# Fitting an antibody to Snaclec A5

The surface we are looking at is mostly loops, bordered by short stretches of strand and helix, with a cluster of acidic side chains to one side. It belongs to Snaclec A5, from the viper Macrovipera lebetinus, and an antibody Fv covers it. Every structure and binding effect described here is predicted by computation, not measured.

Here is the target: DQDCLPGWSSHEGHCYKVFNLDKTWEDAEKFCTEQANSGHLVSIDSKKEANFVAELVSQNIKETRRTDFVWIGLRAEDKRQHCSSEWSDGSSINYQNWIEAESKKCLGLEKQTRYRKWVNLNCGKPYRFTCEI

And here is our starting Fv: VH: QVQLVQSGAEVKKPGSSVKVSCKASGGTLNTYGVSWVRQAPGQGLEYLGWIRPSKGWKKYNEKFKGRVTITADKSTSTAYMELSSLRSEDTAVYYCARDKGPIVYGNGMAYWGQGTMVTVSS VL: DVVMTQSPLSLPVTLGQPASISCRSSQSLKHPNFGYLLYWFQQRPGQSPRRLIYKVSNRDSGVPDRFSGSGSGTDFTLKISRVEAEDVGVYYCMQDTHLPPTFGQGTKLEIK

The prefixes H: and L: mark the binder's heavy and light chains, and target residues have no prefix. Numbering runs sequentially along each chain.

At the start, CDR-H2 supplies much of the interface. H:K55 forms salt bridges with D45, E49 and E132, H:W57 lies against H14 and its neighbours, and H:R52 and H:S54 hydrogen-bond to H14. In CDR-H3, H:I103 rests on G13, H14 and C15, while the light chain reaches L5 and Q35 through N37. This is our current lead, and each design builds on whichever sequence holds that place.

## S to Y at position H:54, G to K at H:101, Y to P at H:105

We begin with H:S54, which hydrogen-bonds to H14, H:G101, which grazes D3, and H:Y105, which rests on A36. With all three replaced, predicted binding is about the same, so the current lead stays.

The new tyrosine contacts H14 and hydrogen-bonds to E12, the lysine still only grazes D3, and the proline meets A36 and N37. The CDR-H3 backbone gains bonds to N37, but H:W50 leaves S38. Gains and losses may cancel.

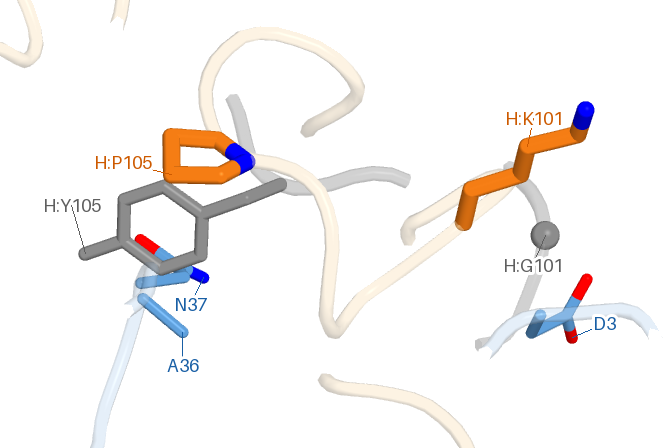
Y to P at H:105 and G to K at H:101, with old side chains gray, new ones orange, and target D3, A36 and N37 blue. In every panel, a dashed line is a polar contact in that particular model; the discussion ignores those that don't recur across predictions.

## K to Y at position H:55, V to R at H:104

Besides its salt bridges, H:K55 hydrogen-bonds to S43 and lies against H14. H:V104 just brushes D3. This design is predicted to bind far worse, and it cannot be placed reliably on the target. Taking a positive charge away from the acidic cluster is the likely cause, though the arginine may contribute.

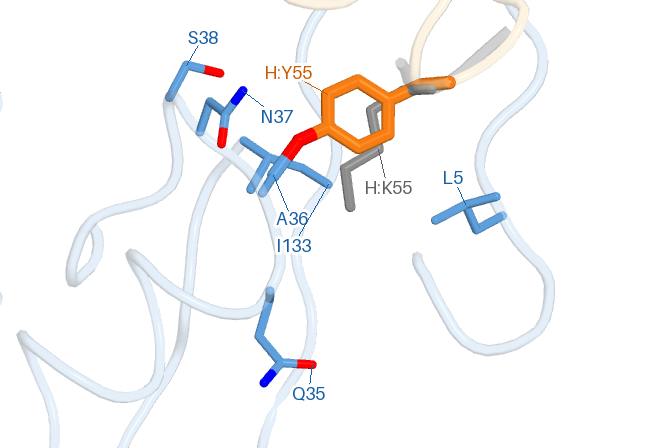
K to Y at H:55, shown with target L5, Q35 through S38, and I133.

## N to Q at position L:33

L:N33, in CDR-L1, makes glancing contact with Q35, and glutamine extends its amide by one carbon. The substitution is predicted to impair binding. No dependable binding position emerges, so we can only suspect that the longer side chain fits poorly.

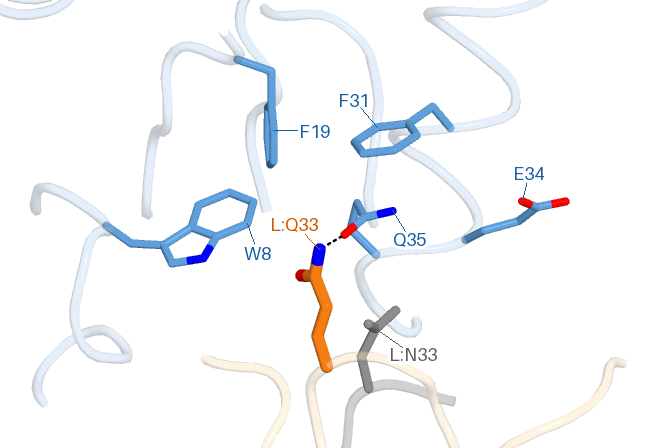
N to Q at L:33, with target W8, F19, F31, E34 and Q35.

## R to N at position H:52, I to Y at H:103

H:R52 hydrogen-bonds to H14 and the G13 backbone, and H:I103 covers G13 through C15. The prediction is for worse binding, with the antibody's placement uncertain. Asparagine may be too short for arginine's bonds, or tyrosine too bulky for isoleucine's place.

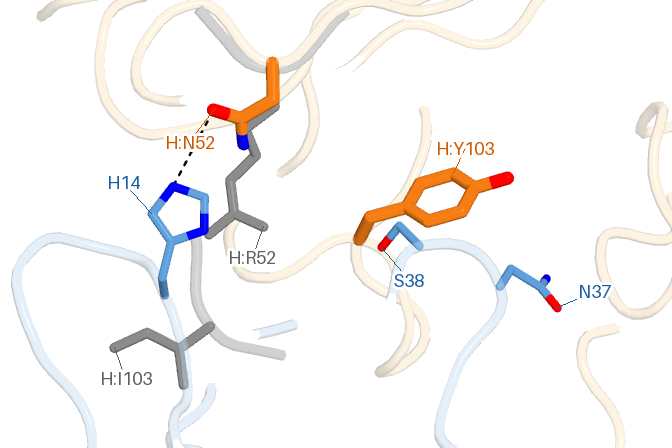
I to Y at H:103 and R to N at H:52, with target H14, N37 and S38.

## T to V at position H:31, D to E at L:96

H:T31, in CDR-H1, skims E12 and G13. L:D96, in CDR-L3, bonds to N37 through its own backbone. Together these substitutions are predicted to improve binding, and we carry both forward.

The new residues keep the old contacts, and L:L99 now settles against N37. Perhaps CDR-L3 sits more snugly, but we cannot credit either substitution alone.

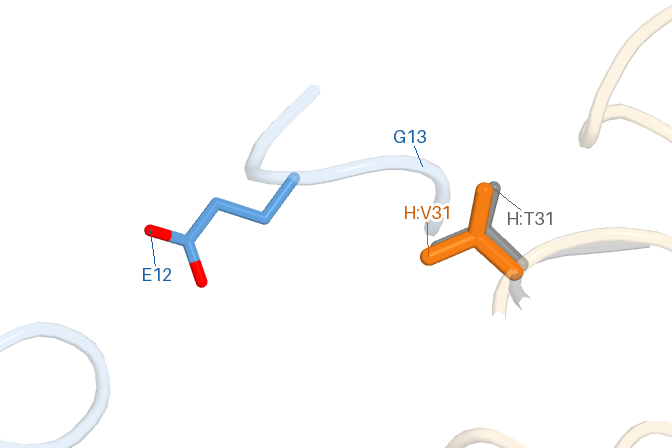
T to V at H:31, with target E12 and G13.

## W to Y at position H:57, E to A at L:96

H:W57 spans H14, S38, H40, E132 and I133, while L:E96 holds the backbone bond to N37. This pair is predicted to bind worse than the current lead.

Tyrosine reaches only S38 and H40, and alanine hardly meets N37. Although H:R52 gains a bond to S38, H:W50 loses S38 and H:K59 loses its bond to N37. The smaller ring plausibly covers too little surface, with the loosening around N37 adding to the cost.

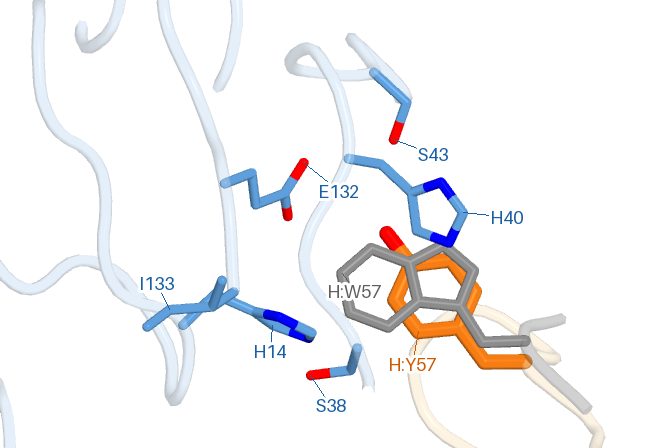
W to Y at H:57, with target H14, S38, H40, E132 and I133.

## K to S at position H:55, I to H at H:103

We return to H:K55 in its acidic cluster, and to H:I103, now lying against D3, C4, H14 and C15. Replacing both is predicted to impair binding severely, leaving no trustworthy arrangement to inspect. Serine has neither lysine's charge nor its reach, which probably matters, although histidine may also fit badly.

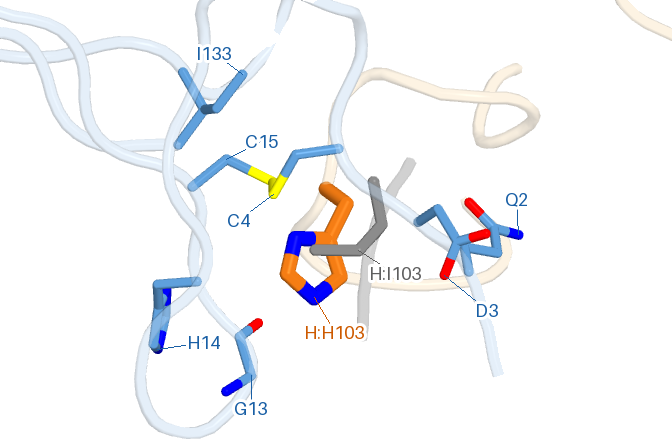
I to H at H:103, with target Q2 through C4 and G13 through C15.

## I to N at position H:103

Now H:I103 changes alone, putting a polar amide where a hydrocarbon meets D3, C4, H14 and C15. The design is predicted to bind worse.

Asparagine contacts Q2, D3 and C4 and bonds to the D3 backbone, but gives up H14 and C15. L:L99 also leaves N37. Apparently a new hydrogen bond does not repay the lost nonpolar packing.

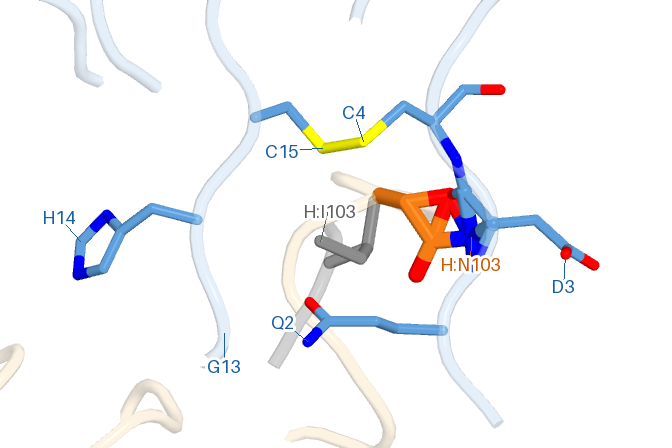
I to N at H:103, with target Q2, D3, C4, H14 and C15.

## Y to T at position H:105

In the current lead, H:Y105 has no lasting contact with the target. Threonine here is predicted to improve binding, and we keep it. It makes no persistent contact either, so the interface does not explain the gain. A smaller residue might suit the shape of CDR-H3.

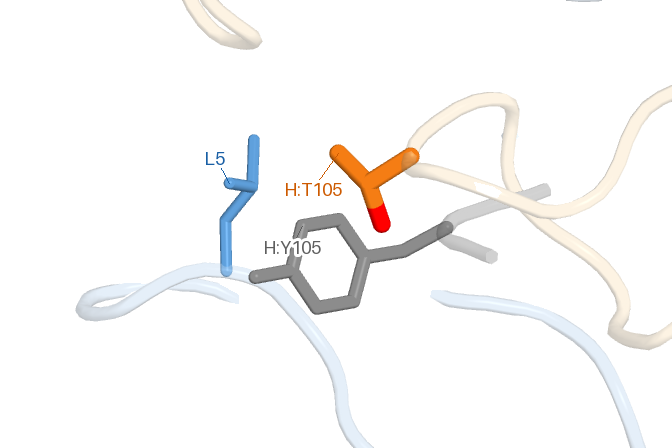
Y to T at H:105, with target L5.

## V to P at position H:104

Next door, H:V104 also lacks a regular partner on the target. Proline leaves predicted binding essentially unchanged, and is not kept. It brushes A36 and S38, and H:K59 gains packing against N37, while H:V31 loses G13 and L:N33 loses a bond to Q35. That looks like an even trade.

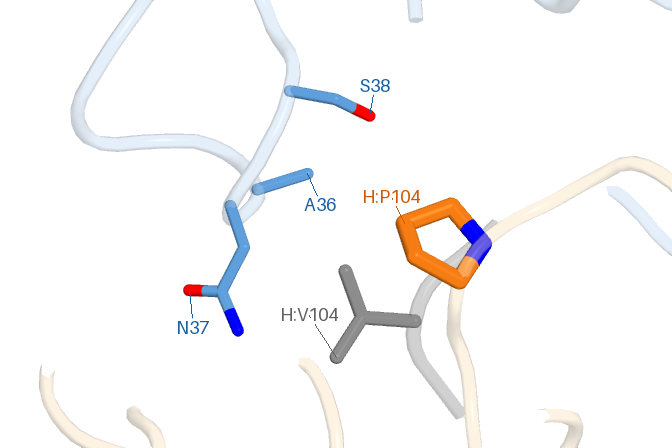
V to P at H:104, with target A36, N37 and S38.

## H to Y at position L:31

L:H31 lightly touches E34, Q35 and A36, where a helix gives way to a loop. With tyrosine, the antibody is predicted to bind worse.

Yet tyrosine hydrogen-bonds to the backbone from E34 through N37, and H:K100 gains a salt bridge to D1. Meanwhile L:N33 loses its hold on L5 and the Q35 backbone, and H:P102 leaves Q2. The larger ring may win its contacts at its neighbour's expense.

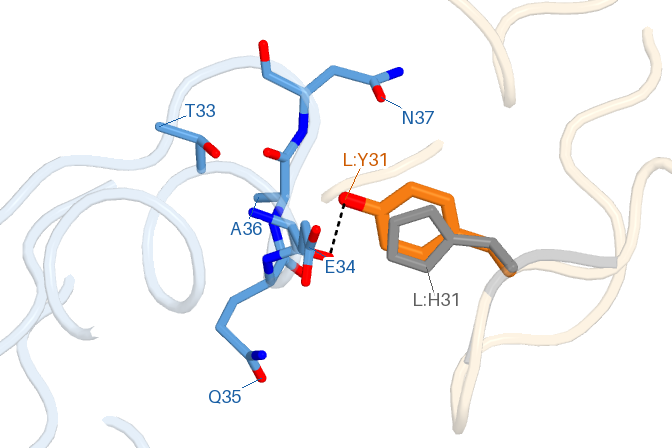
H to Y at L:31, with target T33 through N37.

## D to S at position H:99, A to G at H:110, P to I at L:32

None of these residues, two in CDR-H3 and one in CDR-L1, consistently touches the target. The design is predicted to bind slightly better, and becomes the current lead.

Isoleucine just reaches E34, the other two stay out of contact, and L:L99 slips off N37. These contacts offer little explanation, though altered loop flexibility is a possibility.

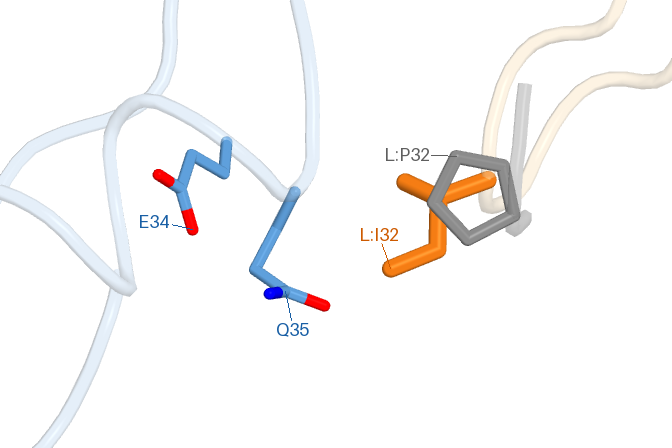
P to I at L:32, with target E34 and Q35.

## K to T at position H:59, H to L at L:31, E to K at L:96

These positions converge on N37. H:K59 bonds to its backbone, the L:E96 backbone bonds to it too, and L:H31 skims E34 through N37. Predicted binding is far worse, with no well-defined complex. Disturbing this loop from several sides, including a charge reversal, may be too much.

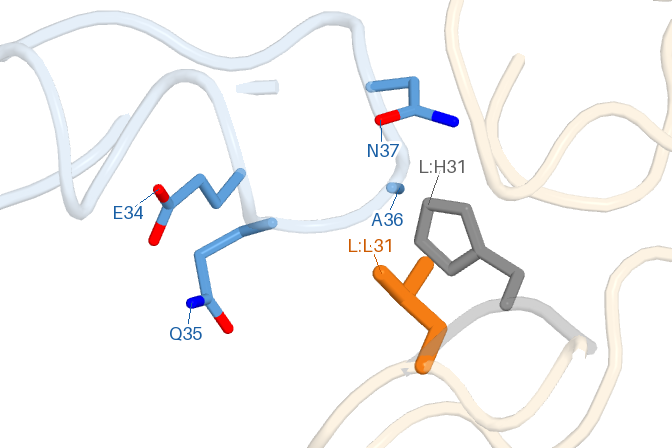
H to L at L:31, with target E34 through N37.

## S to N at position H:54, G to L at H:108

H:S54 hydrogen-bonds to H14, whereas H:G108 has no stable target contact. These substitutions are predicted to impair binding.

Asparagine drops the H14 bond and merely grazes D45, and leucine finds no partner. H:N107 picks up Q2, and L:L99 regains N37. Losing H14, which the earlier tyrosine still touches, could explain the decline, as could losing a flexible glycine.

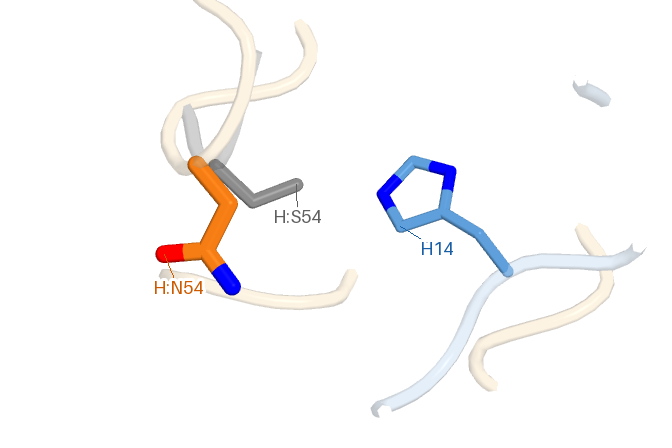
S to N at H:54, with target H14.

## R to H at position H:52, I to S at H:103

In the current lead, H:R52 bonds to the G13 backbone and leans on H14, while H:I103 contacts Q2 and C15. This design is predicted to bind much worse, and its position on the target is unresolved. Shortening both side chains probably removes support from G13 through C15.

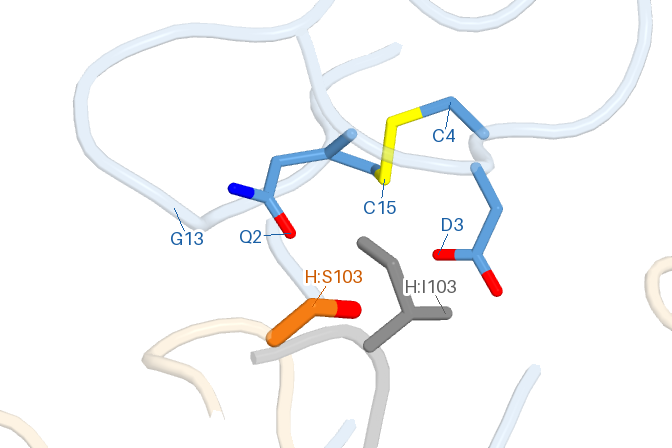
I to S at H:103, with target Q2, D3, C4, G13 and C15.

## N to R at position H:107, H to Y at L:31, E to N at L:96

H:N107 has no consistent partner, L:H31 brushes E34 through N37, and the L:E96 backbone bonds to N37. The combination is predicted to impair binding greatly, and gives no reliable contacts to read. Tyrosine at L:31 is already unfavorable alone, so it may account for part of the loss.

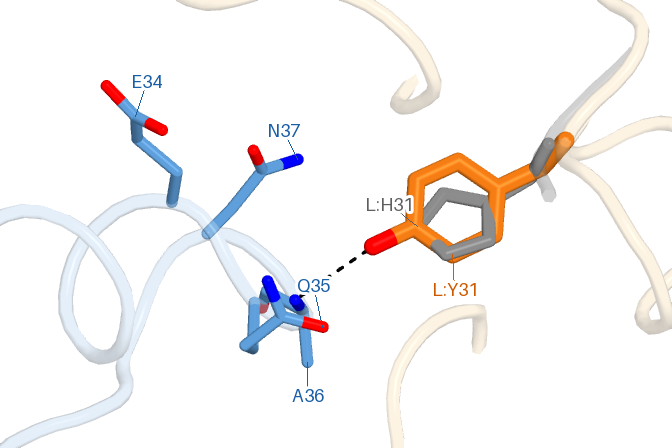
H to Y at L:31, with target E34, Q35, A36 and N37.

## N to G at position H:107, E to D at L:96

Here the unengaged H:N107 loses its side chain, and L:E96, bonded to N37, reverts to aspartate. The result is predicted to bind worse.

The backbone bond survives, glycine grazes D1, and H:W57 gains contact with D89, so the contacts show no clear cause. A preference for glutamate would fit the earlier gain, but neither design isolates it.

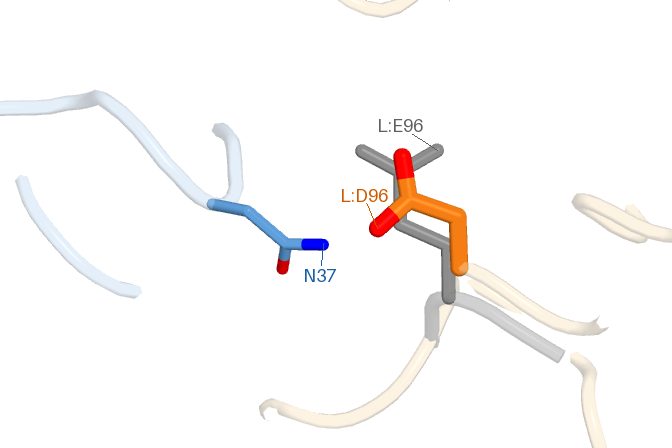
E to D at L:96, with target N37.

## What this target wants from a binder

The best design overall is this one: VH: QVQLVQSGAEVKKPGSSVKVSCKASGGTLNVYGVSWVRQAPGQGLEYLGWIRPSKGWKKYNEKFKGRVTITADKSTSTAYMELSSLRSEDTAVYYCARSKGPIVTGNGMGYWGQGTMVTVSS VL: DVVMTQSPLSLPVTLGQPASISCRSSQSLKHINFGYLLYWFQQRPGQSPRRLIYKVSNRDSGVPDRFSGSGSGTDFTLKISRVEAEDVGVYYCMQETHLPPTFGQGTKLEIK

It carries T to V at position H:31, D to S at H:99, Y to T at H:105, A to G at H:110, P to I at L:32 and D to E at L:96. It is predicted to bind far better than the start, with moderate confidence in the modelled interface. In that model H:V31 rests on G13, H:T105 meets A36, and L:N33 hydrogen-bonds to Q35.

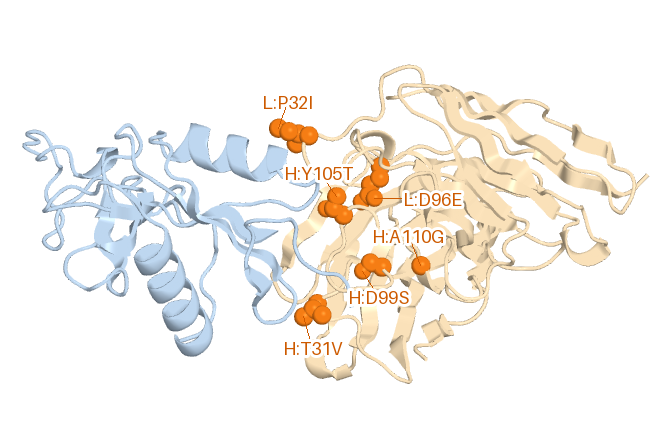
The final complex, with the target pale blue, the binder pale orange, and side chains that differ from the start as orange spheres.

So the predictions favor preserving the core: a long, positive side chain at H:55 for D45, E49 and E132, a broad aromatic ring at H:57, arginine at H:52 beside G13 and H14, and nonpolar isoleucine at H:103 against C15. Of these, only H:103 is tested alone. They also favor keeping H:54 in touch with H14, and H:K59 and L:E96 around N37.

The predicted gains come at the margins, most clearly from the small threonine at H:105. What the predictions discourage is shrinking the core side chains, removing the charge at H:55, making H:103 polar, or enlarging L:31 and L:33, even when new hydrogen bonds are on offer.